# Substitutions in a minibinder against a VHS domain-containing protein

The target was a VHS domain-containing protein from Mesangiospermae.

Target sequence: MNPLMNWGNKQAKDVVKAVKKRLQNKNPRVQFLALTLLETMIKNCGDFVHFQVVDREVLHDMVKIVRKSTDMQVRDKILVLLDSWQEAFGGPGGKYPQYYHAYAELKVRLEVLHASNIC

Starting binder sequence: MSFFFFFIFSNERLRRAFARILASLLEEGDESFFDSIASAARRAGGGSAAFRRFVRELRRRLRRRRRRR

In silico complex, binder last:
Amino acid sequence: MNPLMNWGNKQAKDVVKAVKKRLQNKNPRVQFLALTLLETMIKNCGDFVHFQVVDREVLHDMVKIVRKSTDMQVRDKILVLLDSWQEAFGGPGGKYPQYYHAYAELKVRLEVLHASNIC
Amino acid sequence: MSFFFFFIFSNERLRRAFARILASLLEEGDESFFDSIASAARRAGGGSAAFRRFVRELRRRLRRRRRRR
Repeated sequence: MNPLMNWGNKQAKDVVKAVKKRLQNKNPRVQFLALTLLETMIKNCGDFVHFQVVDREVLHDMVKIVRKSTDMQVRDKILVLLDSWQEAFGGPGGKYPQYYHAYAELKVRLEVLHASNIC
Repeated sequence: MSFFFFFIFSNERLRRAFARILASLLEEGDESFFDSIASAARRAGGGSAAFRRFVRELRRRLRRRRRRR
């Protein structure tokens, strides 16, 4: 969302804030449901949600969960989402390079660990 | 001119998806998420037909789940 359009951002702000709080909840089922809601919002609501996700550093919280997660389903969901979002929104000509940056931070680390590459 | 909650709650597919996910969160004991969404929607235009349709759909899903128990 460009800074000149504020009306849709206020509504999206409250929902994204609630999602961010649930990502910080220790219950992995709550975390997974919050990610599913965020996915639905991103698929259907466009720039209103992207701006709030970037502005509230939700991607940073997602990266932290992958690094310290106790639940493999939540971790895998986040990796799938970041891979999809960096491809859709973070590449050349994309408005939200933050998606690529979050993906890249995890992709390099996980590829080194899982692909049997040297650490 | 887009209205995030109006857009969400006026779209049948999105309204149903939100209601399903919120009902699942309520089953996990997360009543505060519904309160947060309802509060935000009231601030955005709380008497709207779109918001009332969303609340009606959510209540319907919760009643159906209670009856199954």

Binding was never measured; all structures and outcomes described here are computed predictions.

## 1. Leu14Thr

With Leu14Thr, the binder was predicted to bind the target more tightly. Leu14, in the binder's second helix, had rested against target Asn44. Threonine kept that contact and added a hydrogen bond, suggesting that a small hydroxyl-bearing side chain suited this polar neighbour. Binder Phe7 also gained contact with target Phe48. This mutant became the parent, the design on which further substitutions were made.

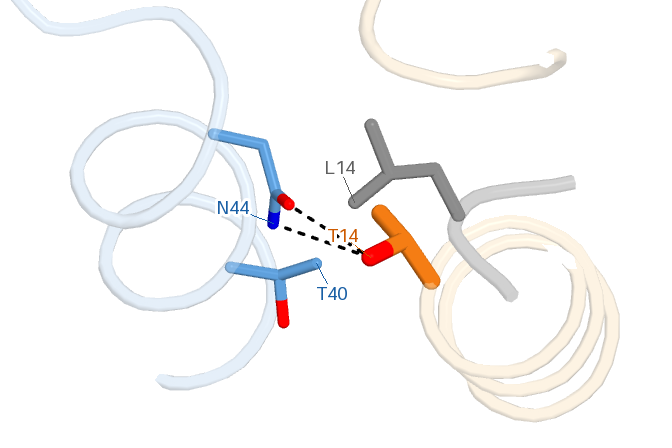
Leu14Thr beside target Thr40 and Asn44, with the old side chain in gray, the new one in orange and target residues in blue. Only one of the repeated predictions is pictured each time, with dashes for its possible hydrogen bonds; only those that persist from model to model count as bonds in the text.

## 2. Phe33Met

The Phe33Met mutant, modelled with the target, was seemingly a stronger binder than the parent. In the binder's third helix, Phe33 had touched target Ala18, Arg22 and Leu37. Methionine retained these and also reached Val19 and Ala34, perhaps because a flexible chain followed the surface better than a rigid ring. Target Arg22 lost its hydrogen bond to binder Ser32 but gained packing from binder Asp30. The substitution was carried forward.

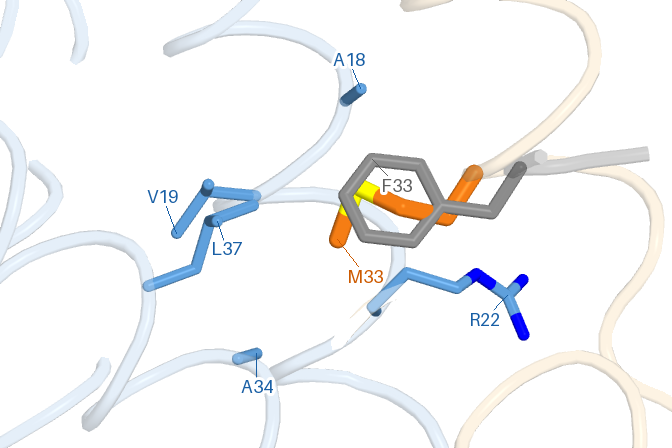
Phe33Met among target Ala18, Val19, Arg22, Ala34 and Leu37.

## 3. Phe18Glu

With Phe18Glu applied, predicted binding was greatly reduced. Phe18, in the binder's second helix, had covered target Leu37, Thr40 and Met41, whereas the mutant could not be placed reliably. Burying a charge against this largely nonpolar patch was probably too costly, and phenylalanine was retained.

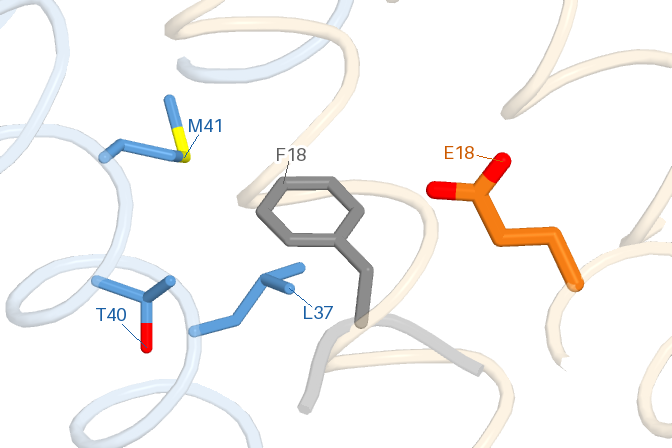
Phe18Glu laid onto the parent's pose, near target Leu37, Thr40 and Met41.

## 4. Ile8Thr

Should the binder carry Ile8Thr, its affinity would be expected to fall sharply. Ile8, in its first helix, had lain against target Cys45. Threonine gave no dependable complex, possibly because it offered the cysteine less hydrophobic surface. The parent was unchanged.

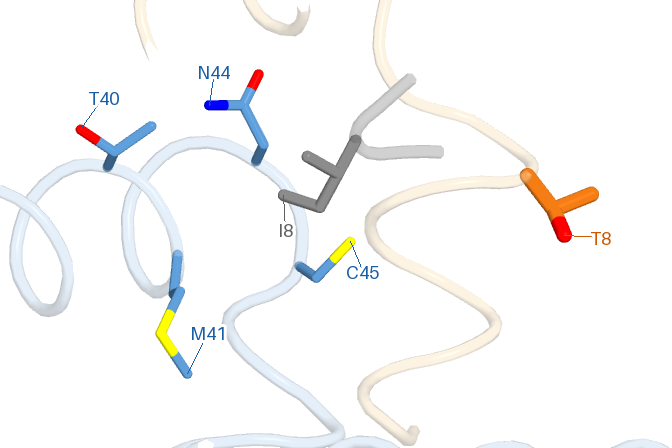
Ile8Thr laid onto the parent's pose, near target Thr40, Met41, Asn44 and Cys45.

## 5. Thr14His

The prediction for Thr14His was a large setback. Binder Thr14 had packed against target Asn44 and hydrogen-bonded to it, but with histidine the binding mode became uncertain. Although histidine can also form hydrogen bonds, its ring may have fitted the site poorly. Threonine stayed.

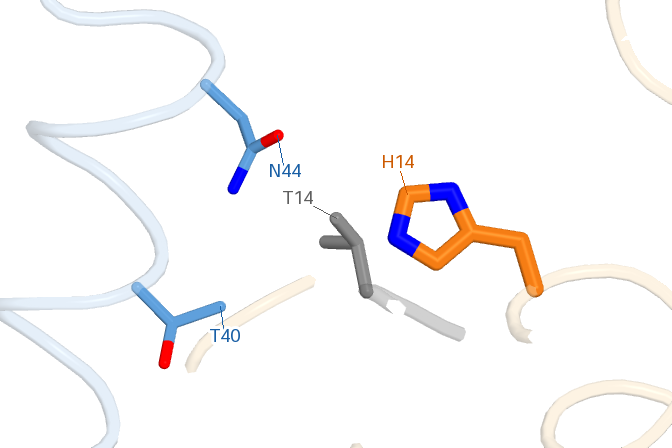
Thr14His laid onto the parent's pose, beside target Thr40 and Asn44.

## 6. Ile21Val

With Ile21Val, the binder was predicted to bind far less tightly. Valine, in the second helix, still touched target Leu33, Thr36 and Leu37, as isoleucine had. Elsewhere, binder Phe18 lost contact with target Thr40, and binder Ser32 regained its hydrogen bond to target Arg22. The shorter side chain may have loosened the packing, but these modest changes did not explain so large an effect. The mutant was discarded.

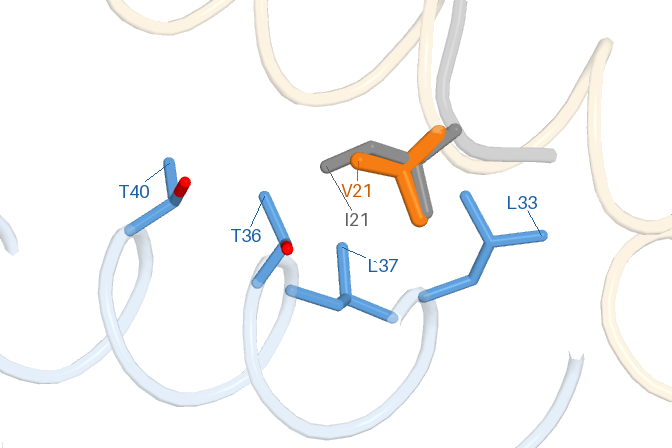
Ile21Val against target Leu33, Thr36, Leu37 and Thr40.

## 7. Ala40Leu

Modelled in the complex, Ala40Leu seemed a much weaker binder. Ala40, in the binder's third helix, had sat against target Asp14; leucine only grazed Asp14 and Val15. The salt bridge from binder Arg43 to target Asp14 disappeared, as did the packing of binder Ala44 and Asp30 against target Gln11 and Arg22, respectively. The extra bulk probably displaced the helix, and alanine was kept.

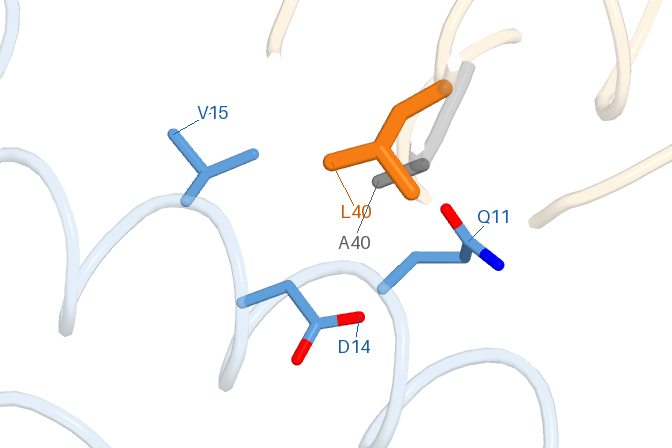
Ala40Leu near target Gln11, Asp14 and Val15.

## 8. Leu25Asp

Once Leu25Asp was introduced, computed binding was severely reduced. Leu25, in the binder's second helix, had met target Val30 and Leu33, and no convincing complex emerged without it. These hydrocarbon side chains presumably could not compensate a carboxylate for losing its surrounding water. The substitution was dropped.

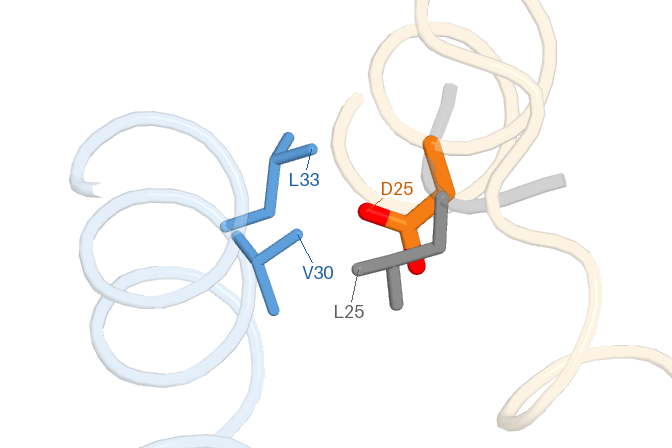
Leu25Asp laid onto the parent's pose, beside target Val30 and Leu33.

## 9. Phe7Pro

A binder carrying Phe7Pro was expected to lose much of its affinity. Binder Phe7 had contacted target Cys45 and Phe48, but the mutant's placement was unresolved. Proline removed the aromatic ring and, lacking a backbone amide hydrogen, may also have distorted the first helix. The parent stood.

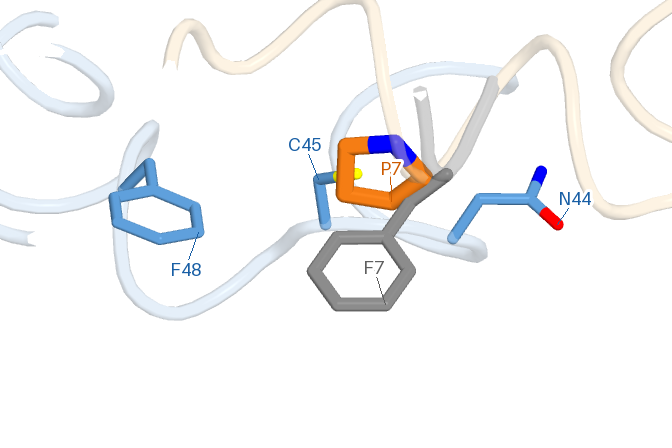
Phe7Pro laid onto the parent's pose, near target Asn44, Cys45 and Phe48.

## 10. Met33Tyr

Met33Tyr amounted to a major predicted setback. Binder Met33 had nestled among target Ala18, Val19, Arg22, Ala34 and Leu37, whereas tyrosine yielded no trustworthy arrangement. Because phenylalanine had been accommodated here, the likely difficulty was the added hydroxyl, which brought length and polarity to a mostly nonpolar site. Methionine remained.

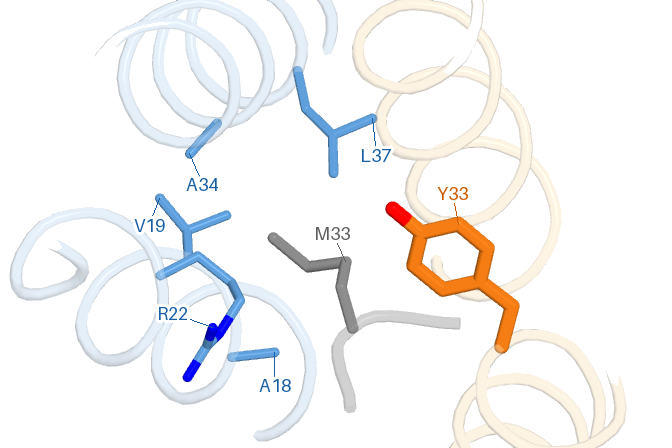
Met33Tyr laid onto the parent's pose, among target Ala18, Val19, Arg22, Ala34 and Leu37.

## 11. Gly45Arg

With Gly45Arg, the modelled binder appeared to bind far less tightly. Gly45, in the loop after its third helix, had made no consistent target contact, so lost contacts could not explain why the mutant lacked a reliable placement. The loop may have needed backbone angles that glycine adopts most easily. Glycine was retained.

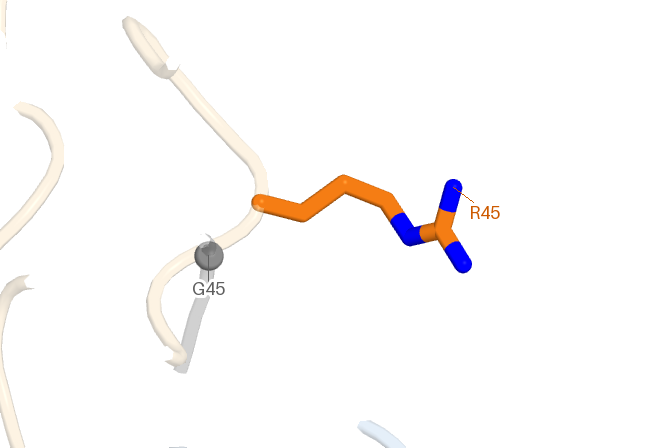
Gly45Arg, with no target residue close enough to be drawn.

## 12. Thr14Tyr

The Thr14Tyr mutant was modelled as a much weaker binder. It gave up the threonine that hydrogen-bonded to target Asn44, and its position on the target was uncertain. Together with the leucine and histidine results, this suggested that the site tolerated an aliphatic chain but not a rigid ring. The mutant was set aside.

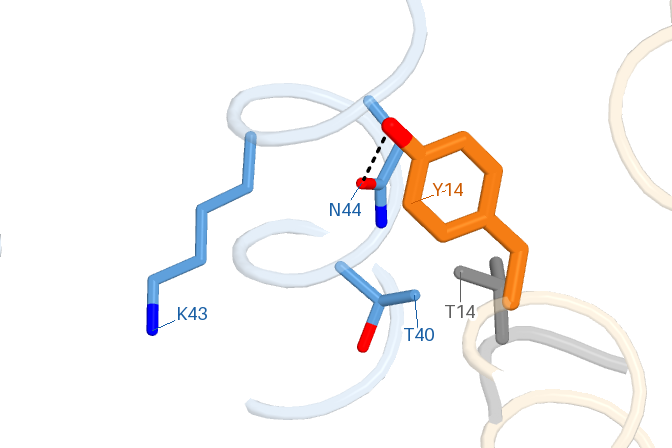
Thr14Tyr near target Thr40, Lys43 and Asn44.

## 13. Phe4Tyr

With Phe4Tyr in place, binding was predicted to be greatly reduced. Phe4, in the binder's first helix, had occupied a pocket formed by target Gln11, Ala12, Val15, Met41, Cys45 and Phe48. Tyrosine produced no credible complex, perhaps because the pocket had neither room nor a partner for its hydroxyl. The parent was kept.

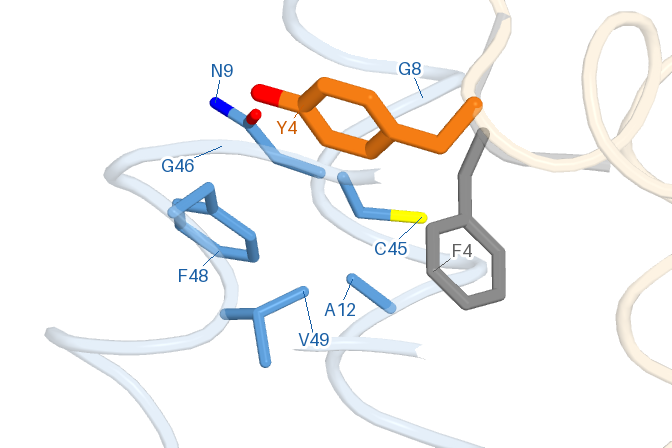
Phe4Tyr with nearby target residues, including Gly8, Ala12, Cys45, Phe48 and Val49.

## 14. Phe3Trp

Were the binder to carry Phe3Trp, its predicted affinity would fall steeply. Phe3, in the loop before its first helix, had touched target Leu4; the mutant could not be positioned with confidence. The larger indole may have crowded this end of the interface, although that limited contact hardly accounted for the effect. The substitution was not adopted.

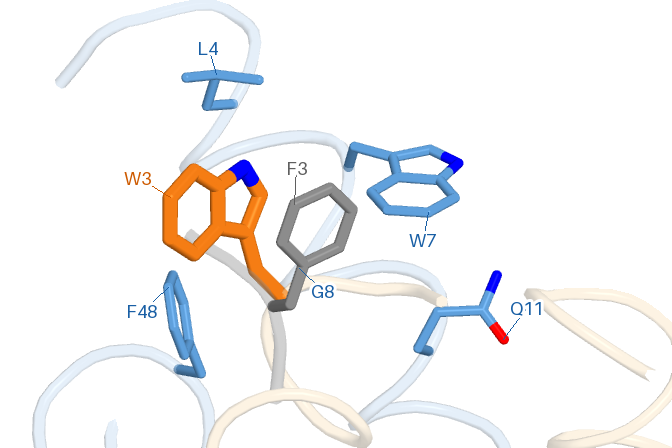
Phe3Trp near target Leu4, Trp7, Gly8, Gln11 and Phe48.

## 15. Ala17Val

The computed result for Ala17Val was a severe setback. Ala17, in the binder's second helix, had only brushed target Thr40, yet valine left the complex poorly defined. There may have been too little space for a branched side chain, and valine also favors helices less than alanine does. Alanine stayed.

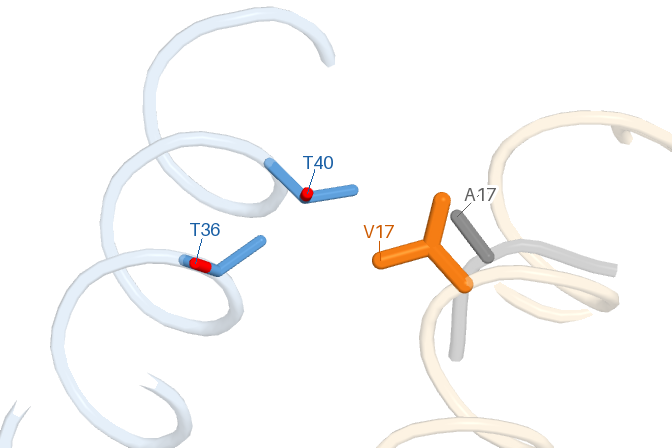
Ala17Val beside target Thr36 and Thr40.

## 16. Phe5Leu

With Phe5Leu, the binder was predicted to bind far more tightly. Leucine, in the first helix, preserved the packing and backbone hydrogen bond with target Gln11 but gave up contact with target Val15. Binder Leu22 now reached target Leu37, and binder Ala40 gained a backbone hydrogen bond to target Gln11. Meanwhile, binder Phe7 and Ile37 lost their contacts with target Cys45 and Val15, respectively.

The smaller side chain may have let the helices settle into a better overall fit, though the contacts alone did not explain the size of the gain. This mutant became the parent.

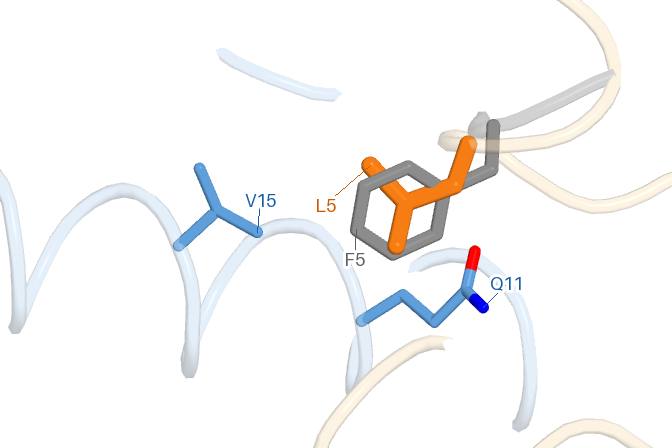
Phe5Leu beside target Gln11 and Val15.

## 17. Phe4Met

The Phe4Met mutant, as modelled, seemed a far weaker binder than the new parent. There, binder Phe4 had contacted target Gln11, Ala12, Val15, Met41, Cys45, Phe48 and Val49. Methionine, like tyrosine, gave no reliable binding mode, suggesting that the pocket needed a side chain both flat and nonpolar. Phenylalanine was retained.

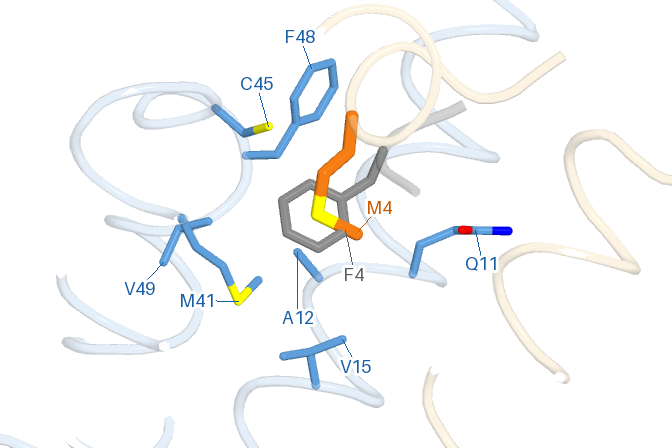
Phe4Met among target Gln11, Ala12, Val15, Met41, Cys45, Phe48 and Val49.

## The final design and the target's preferences

The best design combined Leu14Thr, Phe33Met and Phe5Leu. It was predicted to be far better than the starting binder, and its interface was modelled with confidence.

Final binder sequence: MSFFLFFIFSNERTRRAFARILASLLEEGDESMFDSIASAARRAGGGSAAFRRFVRELRRRLRRRRRRR

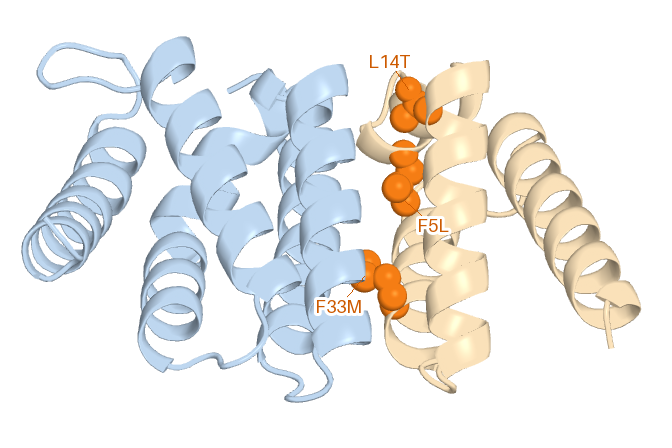
The final complex, with the target in pale blue, the binder in pale orange and side chains that differ from the start as orange spheres.

The predictions favored a closely fitted hydrophobic core. On the binder, this meant phenylalanine at position 4 in the pocket around target Val15, Met41 and Phe48, supported by binder Phe7 and Ile8. Binder Phe18, Ile21 and Leu25 covered the largely nonpolar helical face from target Val30 to Met41. Methionine at binder position 33 and leucine at position 5 were both preferred to phenylalanine.

Among polar contacts, the predictions favored threonine at binder position 14, opposite target Asn44. Binder Glu28, Asp30 and Arg43 formed salt bridges with target Arg29, Arg22 and Asp14, respectively, although no mutant tested them directly.

The changes to avoid in the binder, by these predictions, were negative charge at 18 or 25, hydroxyl groups at 4, 8 or 33, aromatic rings at 14, and added bulk at 3, 17 or 40. Methionine at 4, proline at 7, valine at 21 and arginine in place of Gly45 were also strongly disfavored.